# Mutating a minibinder against an NTF2 fold immunity protein

The target is an NTF2 fold immunity protein domain-containing protein.

Target sequence: MEQEEQDIILMCIDFAQKADELENKGFHDRSYQENGFVEDFNTLFDQYAYGKQNRTLSGLNFQQPPRYASINSSSSKNIEQLSKARYQVTFLTEPKWQSIRFLVDKKAGAWKITRFETYLGIANHGKDVGEEIWRKHKL

Starting minibinder sequence: SKLEERLADLFEEYEVLIADLPKETQESIKKKVKKRIKKKLKEKGIDTNANELNYSVKWIIDNLMAEEMHKLIEEARQ

This is the structural model for those sequences.
Amino acid sequence: MEQEEQDIILMCIDFAQKADELENKGFHDRSYQENGFVEDFNTLFDQYAYGKQNRTLSGLNFQQPPRYASINSSSSKNIEQLSKARYQVTFLTEPKWQSIRFLVDKKAGAWKITRFETYLGIANHGKDVGEEIWRKHKL
Amino acid sequence: SKLEERLADLFEEYEVLIADLPKETQESIKKKVKKRIKKKLKEKGIDTNANELNYSVKWIIDNLMAEEMHKLIEEARQ
């Protein structure tokens, strides 16, 4: 595996773990939900991702498990370059509908995460029969 | 309700996975999934009749939908 690909996989894992740590902290500490989480998540987001973060929280309840918890040591990892400036990093997890993949883009020389997707299933109706369907999510 | 709207949108997304099943089976799956999601939301202390859904509640609903839909689709295809 090329060094760039390994670096991108590790970046996705690091983001997922750090984001889940912030969410876990908010679950266990109600004052953190109101004071600190959004600032910490914005800092993390700016380091790892492109676009505008969408976790605009006001009195929200944090729940378990956190968003990326299905990514674990038993997940198989796959990376595919979709274009010169885009990688797709897939973490396959049992059951398969818990699988997560990241879309990673290069802009101005830096690779950062643009979104993640979750596995929906195999289409068995319509023109896309037999194809995997993945649901897009913002970070 | 906002919950009912979210569930209807999600059922539309899942339609490509179940559209080959008899219509009666599709409706039975949707009815069971809705009932199970509402029960689990209540167990978590989430108001199922709320006028708004924040993004964390939406994420919980989406995960429950994925779990319950896949269980029932597998049962229906056994």

All structures and binding changes here are a computer model's predictions, not measurements.

## L17Q

What happens when Leu17, in the binder's first helix, becomes glutamine? Predicted binding is reduced. Leucine lies against the target's Leu120, Gly121 and Ile122. Glutamine hydrogen-bonds to the Leu120 backbone but packs only against Gly121, suggesting that a polar bond is a poor trade for hydrophobic coverage here. Leu17 stays.

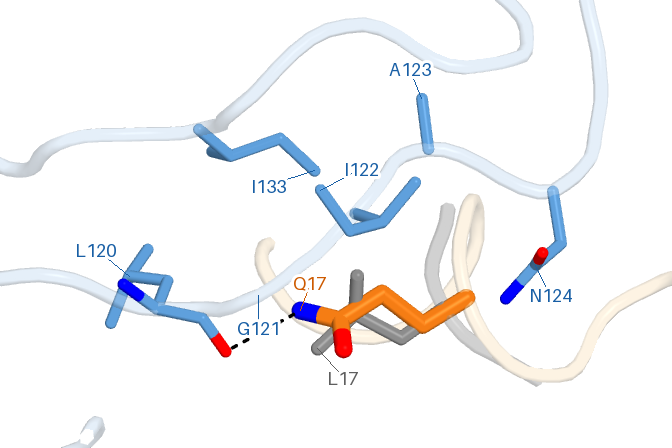
L17Q beside target residues Leu120 to Asn124 and Ile133, with the old side chain in gray, the new one in orange and the target's residues in blue. Dashes in these pictures mark polar contacts in a single prediction; the text goes by what most predictions agree on, which may be fewer bonds.

## V57T

How does threonine fare in place of Val57, in the binder's third helix? This mutant is predicted to bind better. Threonine keeps valine's branched shape while exchanging a methyl group for a hydroxyl. Neither residue touches the target consistently, so the contacts do not explain the gain. V57T joins the parent sequence, the running best on which each mutant is built.

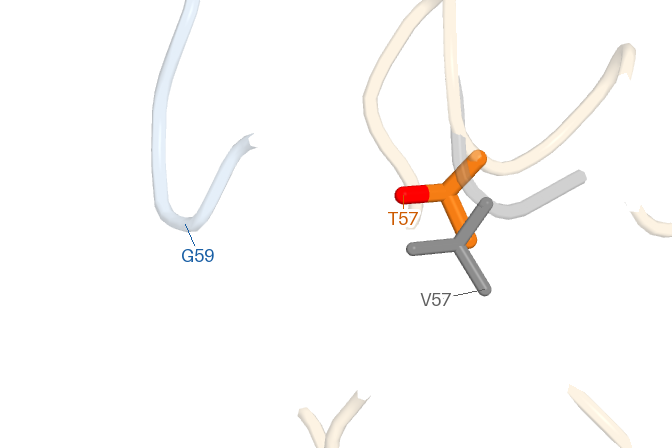
V57T, shown with the target's Gly59.

## D20N

What if Asp20, in the loop after the binder's first helix, becomes a neutral asparagine? The mutant underperforms in silico. Both residues rest against the target's Asn124, and asparagine even adds a hydrogen bond to it. The negative charge may matter in a way the contacts do not show, and Asp20 is retained.

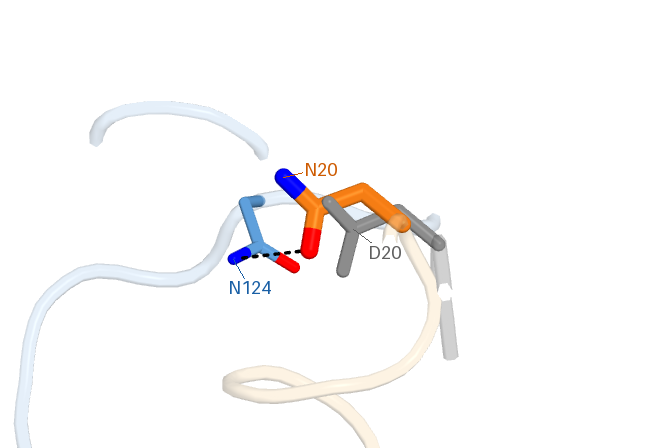
D20N next to the target's Asn124.

## H70D

Can aspartate stand in for His70 in the binder's third helix? Predicted binding is sharply reduced. Histidine sets its ring against the target's Trp97 and hydrogen-bonds to the backbone of the target's Leu120. Aspartate is shorter, has no ring and normally cannot donate a side-chain hydrogen bond, so it probably fills neither role, although the mutant's placement on the target is too uncertain to confirm this. His70 stays.

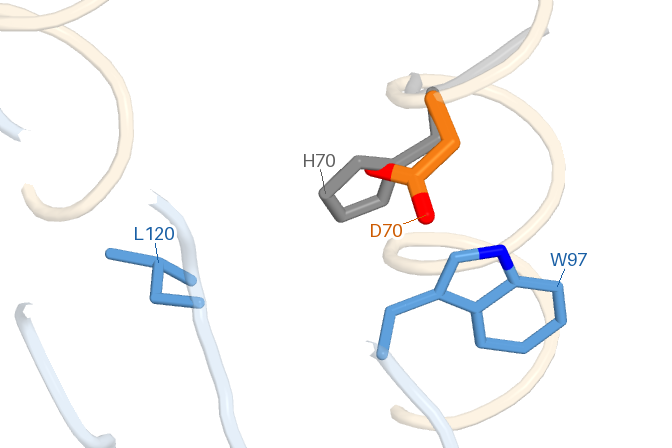
H70D overlaid on the parent's pose, with the target's Trp97 and Leu120.

## L17Y

What does an aromatic tyrosine do at the binder's Leu17? It is predicted to bind far worse. No reliable arrangement of the complex emerges, so the new contacts are unknown. Leucine's place against the target's Leu120, Gly121 and Ile122 may not accommodate a large ring with a polar tip. Taken with L17Q, this points to a need for a medium-sized hydrophobic side chain, and leucine remains.

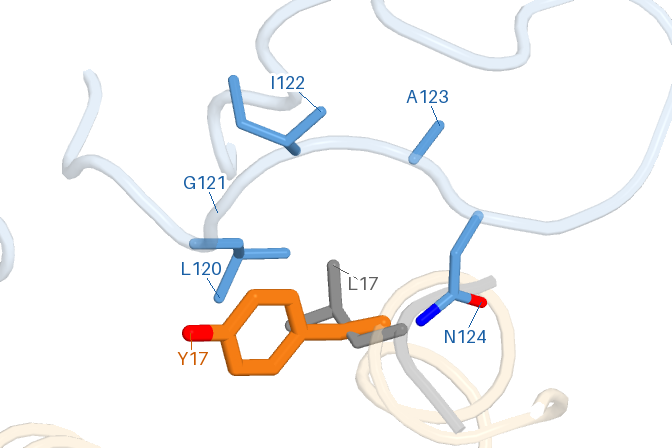
L17Y alongside the target segment from Leu120 to Asn124.

## N54I

How does isoleucine compare with Asn54, in the loop before the binder's third helix? The mutation is predicted to diminish binding and is dropped. Asparagine leans on the target's Leu60, whereas isoleucine only grazes the target's Asn61. The added hydrophobic surface finds little to cover, and branching close to the backbone may restrict the binder's loop.

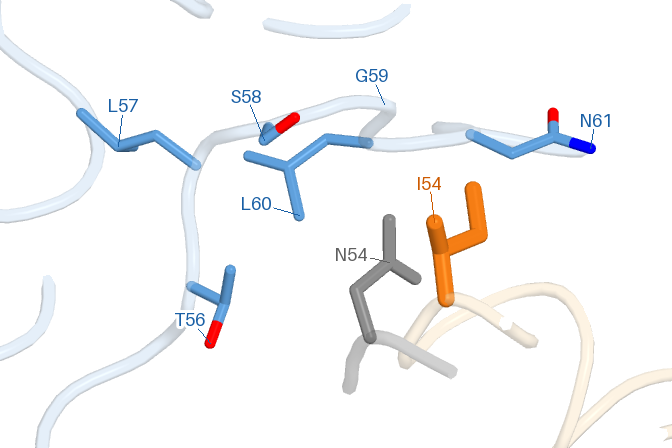
N54I with the target stretch from Thr56 to Asn61.

## N54P

And what about proline at the same binder position? This mutant also underperforms in silico, leaving the parent sequence as it is. Packing against the target's Leu60 again gives way to a faint contact with its Asn61. Proline and isoleucine both allow fewer backbone shapes than asparagine, so the loop may need a conformation that neither readily adopts.

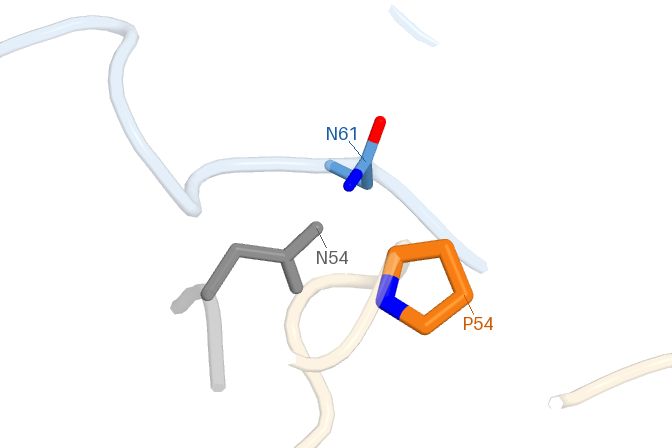
N54P near the target's Asn61, with the parent binder overlaid on the mutant's pose.

## E67V

What follows from replacing Glu67, in the binder's third helix, with valine? The change is predicted to destabilize the complex. Glutamate lies along the target's Trp97, while the shorter valine only brushes Trp97 and neighboring Gln98. The binder's Ala66 loses its packing against Trp97 too. Valine's limited reach or weaker helix preference could contribute, and Glu67 is kept.

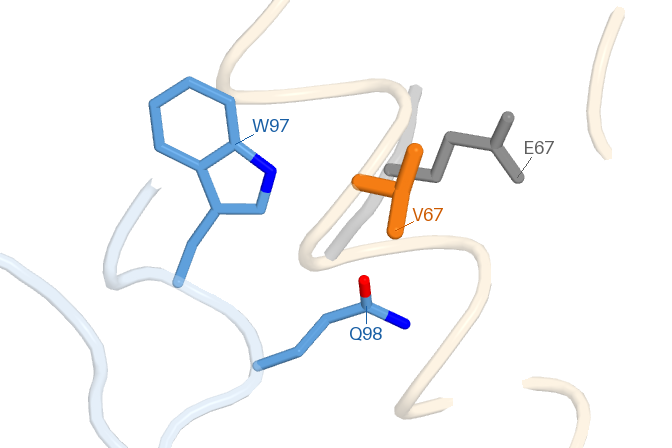
E67V beside the target's Trp97 and Gln98.

## E67Y

How does a larger side chain, tyrosine, perform at the binder's Glu67? It is predicted to bind worse. Tyrosine packs against the target's Trp97, as glutamate does, so that contact alone is not enough. Both replacements remove a negative charge and favor a helix less than glutamate, and either could be the cost. Glu67 stays.

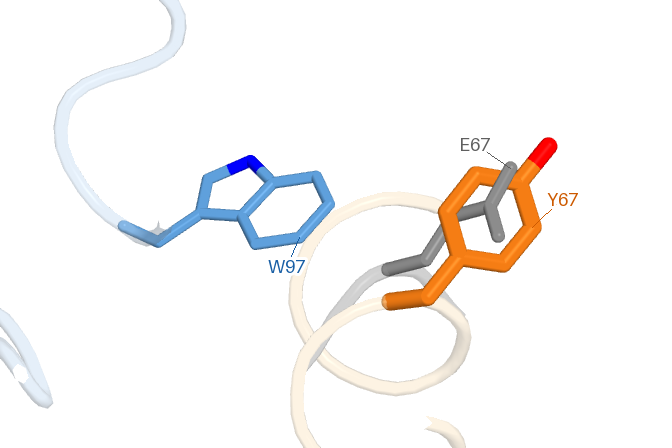
E67Y with the target's Trp97.

## R77L

Does it matter if Arg77, near the end of the binder's third helix, becomes leucine? Predicted binding is reduced, so arginine is retained. It makes only a glancing contact with the target's Asn124, and leucine has no lasting contact at all. That small difference explains little, though a charged residue may suit this peripheral position better than a hydrophobic one.

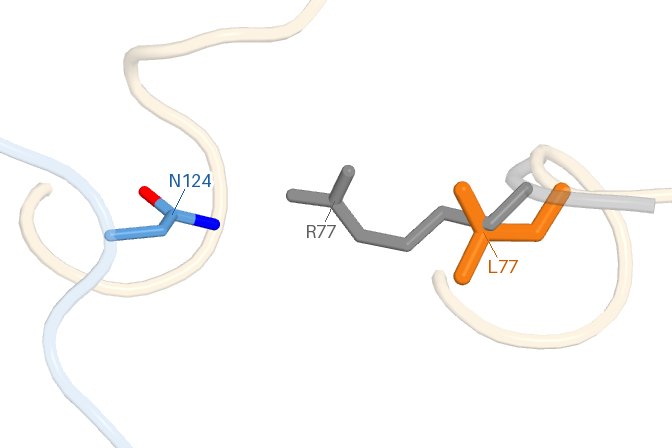
R77L, shown with the target's Asn124.

## N63Q

What comes of lengthening Asn63, in the binder's third helix, to glutamine? Predicted binding is improved. Both amides only skim the target's Trp97, but elsewhere the binder's Thr57 gains a hydrogen bond to the target's Asn61. Glutamine generally suits helices better than asparagine, so it may act indirectly by settling this one. The parent sequence now carries V57T+N63Q.

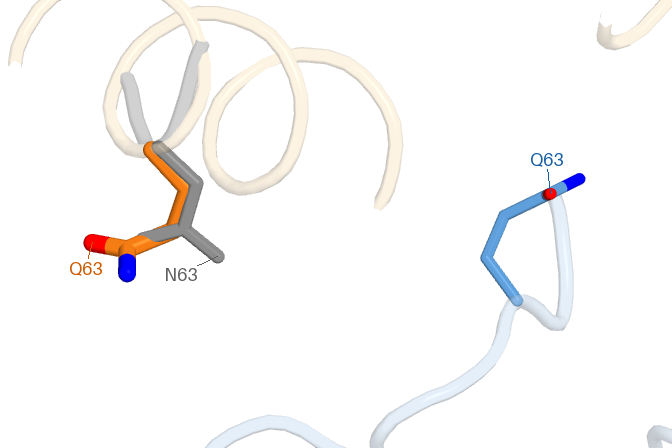
The binder's N63Q mutation, shown with the target's Gln63.

## N54G

What if the binder's Asn54 loses its side chain altogether? The glycine mutant outperforms the parent sequence in silico. In the current parent, Asn54 sits against the target's Gly59 and hydrogen-bonds to its backbone, whereas glycine only lightly touches the target's Ser58 and Leu60.

Contacts shift elsewhere, too. The binder's Val16 gains a backbone hydrogen bond with target His125, and binder Ile46 meets target Gln63. Binder Tyr55 now packs against target Glu23, giving up its contact with target Arg55 and hydrogen bonds to target Arg67 and Leu139. Glycine's flexibility may let the binder settle differently, which fits the losses with the stiffer isoleucine and proline. N54G is carried forward.

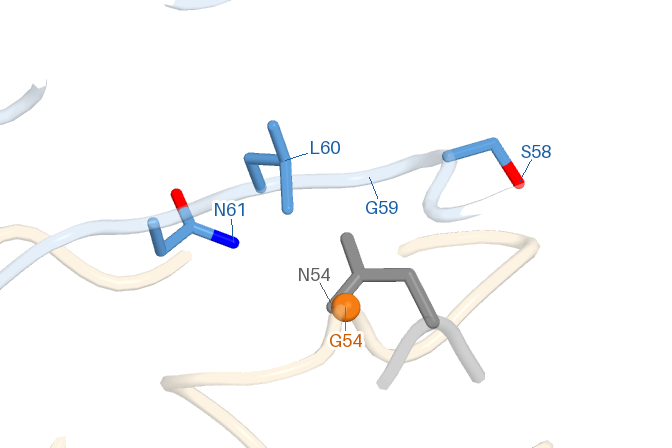
N54G beside the target's Ser58, Gly59, Leu60 and Asn61.

## W59R

How does the binder respond when Trp59, in its third helix, becomes arginine? The mutation is predicted to destabilize the complex severely. Tryptophan spans the target's Arg67, Ile100, Phe116 and Thr118. Arginine forms a salt bridge with the target's Glu23, but of the original partners it keeps only Arg67, bringing two positive charges together. Binder Leu10 and Ile46 also lose contacts. Lost hydrophobic packing and charge repulsion probably outweigh the salt bridge, and Trp59 stays.

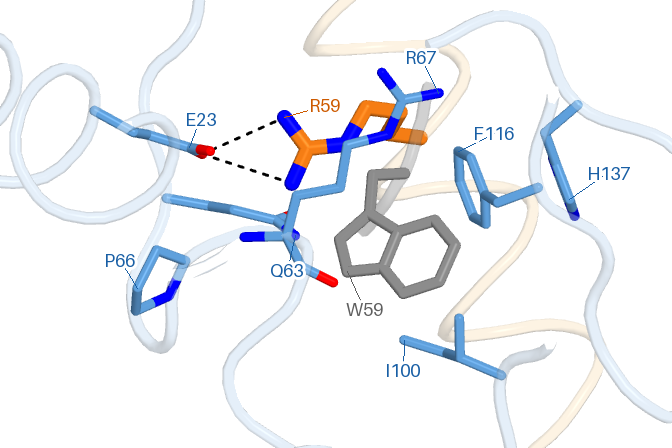
W59R among target residues including Glu23, Arg67, Ile100 and Phe116.

## S56N

What is the effect of asparagine at Ser56, early in the binder's third helix? Predicted binding is essentially unchanged. Serine rests against the target's Phe62. Asparagine instead packs against the target's Asn61 and hydrogen-bonds to its backbone, as well as to target Glu23 and Arg67. Meanwhile, binder Ile46 loses contact with target Gln63, and binder Tyr55 with target Glu23. The gains and losses may cancel, and the parent sequence keeps Ser56.

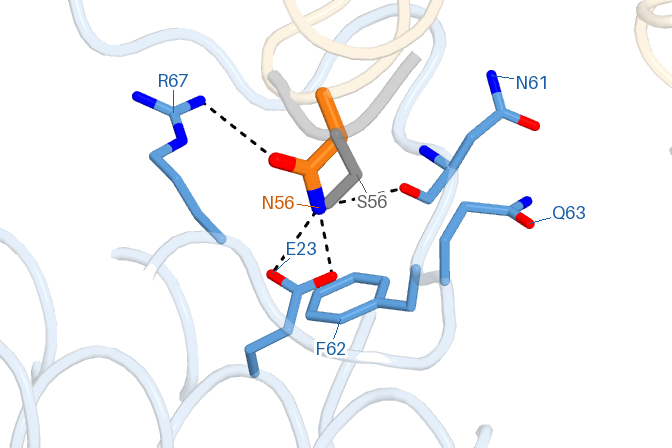
S56N with the target's Glu23, Asn61, Phe62, Gln63 and Arg67.

## Q63I

Is isoleucine a match for the glutamine now at binder position 63? It is predicted to bind worse, so glutamine remains. Glutamine lightly touches the target's Trp97 and Gln98, and isoleucine just Gln98. Elsewhere, binder Tyr55 loses its packing against target Phe37, and binder Glu67 against target Trp97. A branched hydrophobic residue may change how the helix presents those side chains.

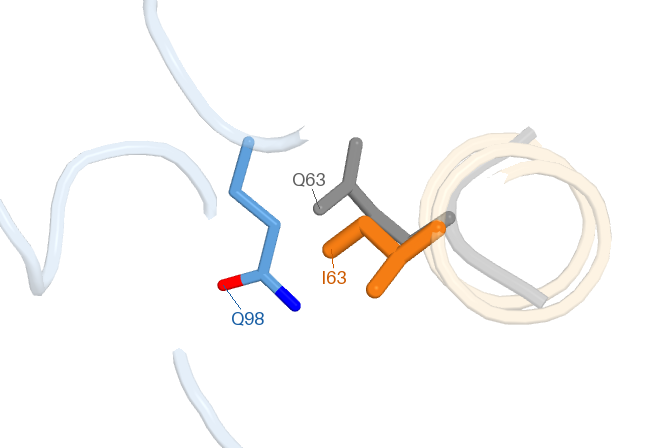
Q63I near the target's Gln98.

## W59Y

Can another aromatic residue, tyrosine, take over from the binder's Trp59? Predicted binding is reduced, though less than with arginine. Tyrosine keeps the target's Arg67 and Phe116 and adds His137, but loses Ile100 and Thr118. Other binder residues gain contacts with the target's Gly59 and Asn61 while losing some with its Gln63, His125 and Arg135. Tryptophan's double ring seems to cover this surface best, and it is kept.

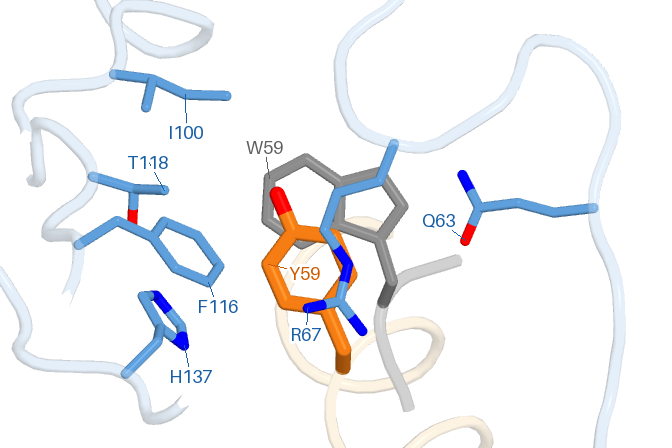
W59Y among target residues including Arg67, Ile100, Phe116, Thr118 and His137.

## N54G+V57T+N63Q

The best design carries N54G+V57T+N63Q. It is predicted to bind far better than the starting minibinder, and its interface is modelled with confidence.

Final sequence: SKLEERLADLFEEYEVLIADLPKETQESIKKKVKKRIKKKLKEKGIDTNANELGYSTKWIIDQLMAEEMHKLIEEARQ

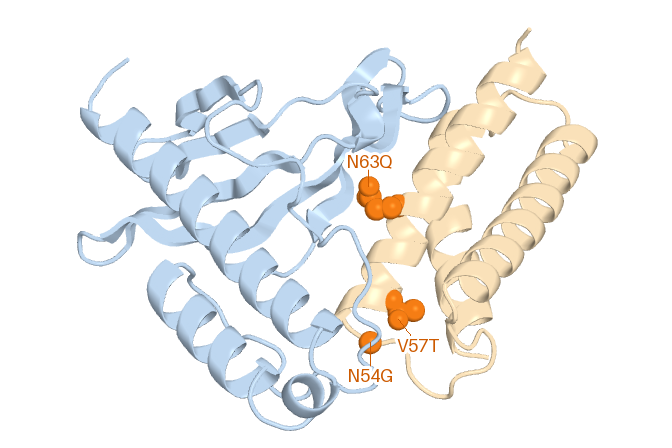
The final complex, with the target in pale blue, the binder in pale orange and the side chains that differ from the start as orange spheres.

## What this target wants from a binder

The predictions favor keeping three binder anchors: a medium-sized hydrophobic Leu17 against the target's Leu120 to Ile122, a broad aromatic Trp59 across its Arg67, Ile100, Phe116 and Thr118, and His70, which offers a ring to target Trp97 and a hydrogen bond to the target's Leu120 backbone. Binder Glu13 and Asp62 also form modelled salt bridges with target Arg135, though no mutant tests them.

Around these anchors, the predictions favor a binder with flexible glycine at 54, threonine at 57 and glutamine at 63, all with little direct contact. They also prefer the charged Asp20, Glu67 and Arg77 to the neutral replacements tried, while position 56 accepts serine or asparagine.

The predictions argue against restrictive residues at binder position 54, polar or bulky ones at 17, a positive charge or smaller ring at 59, isoleucine at 63 and aspartate at 70. A new hydrogen bond or salt bridge should not by itself be expected to boost binding, especially when it costs hydrophobic packing.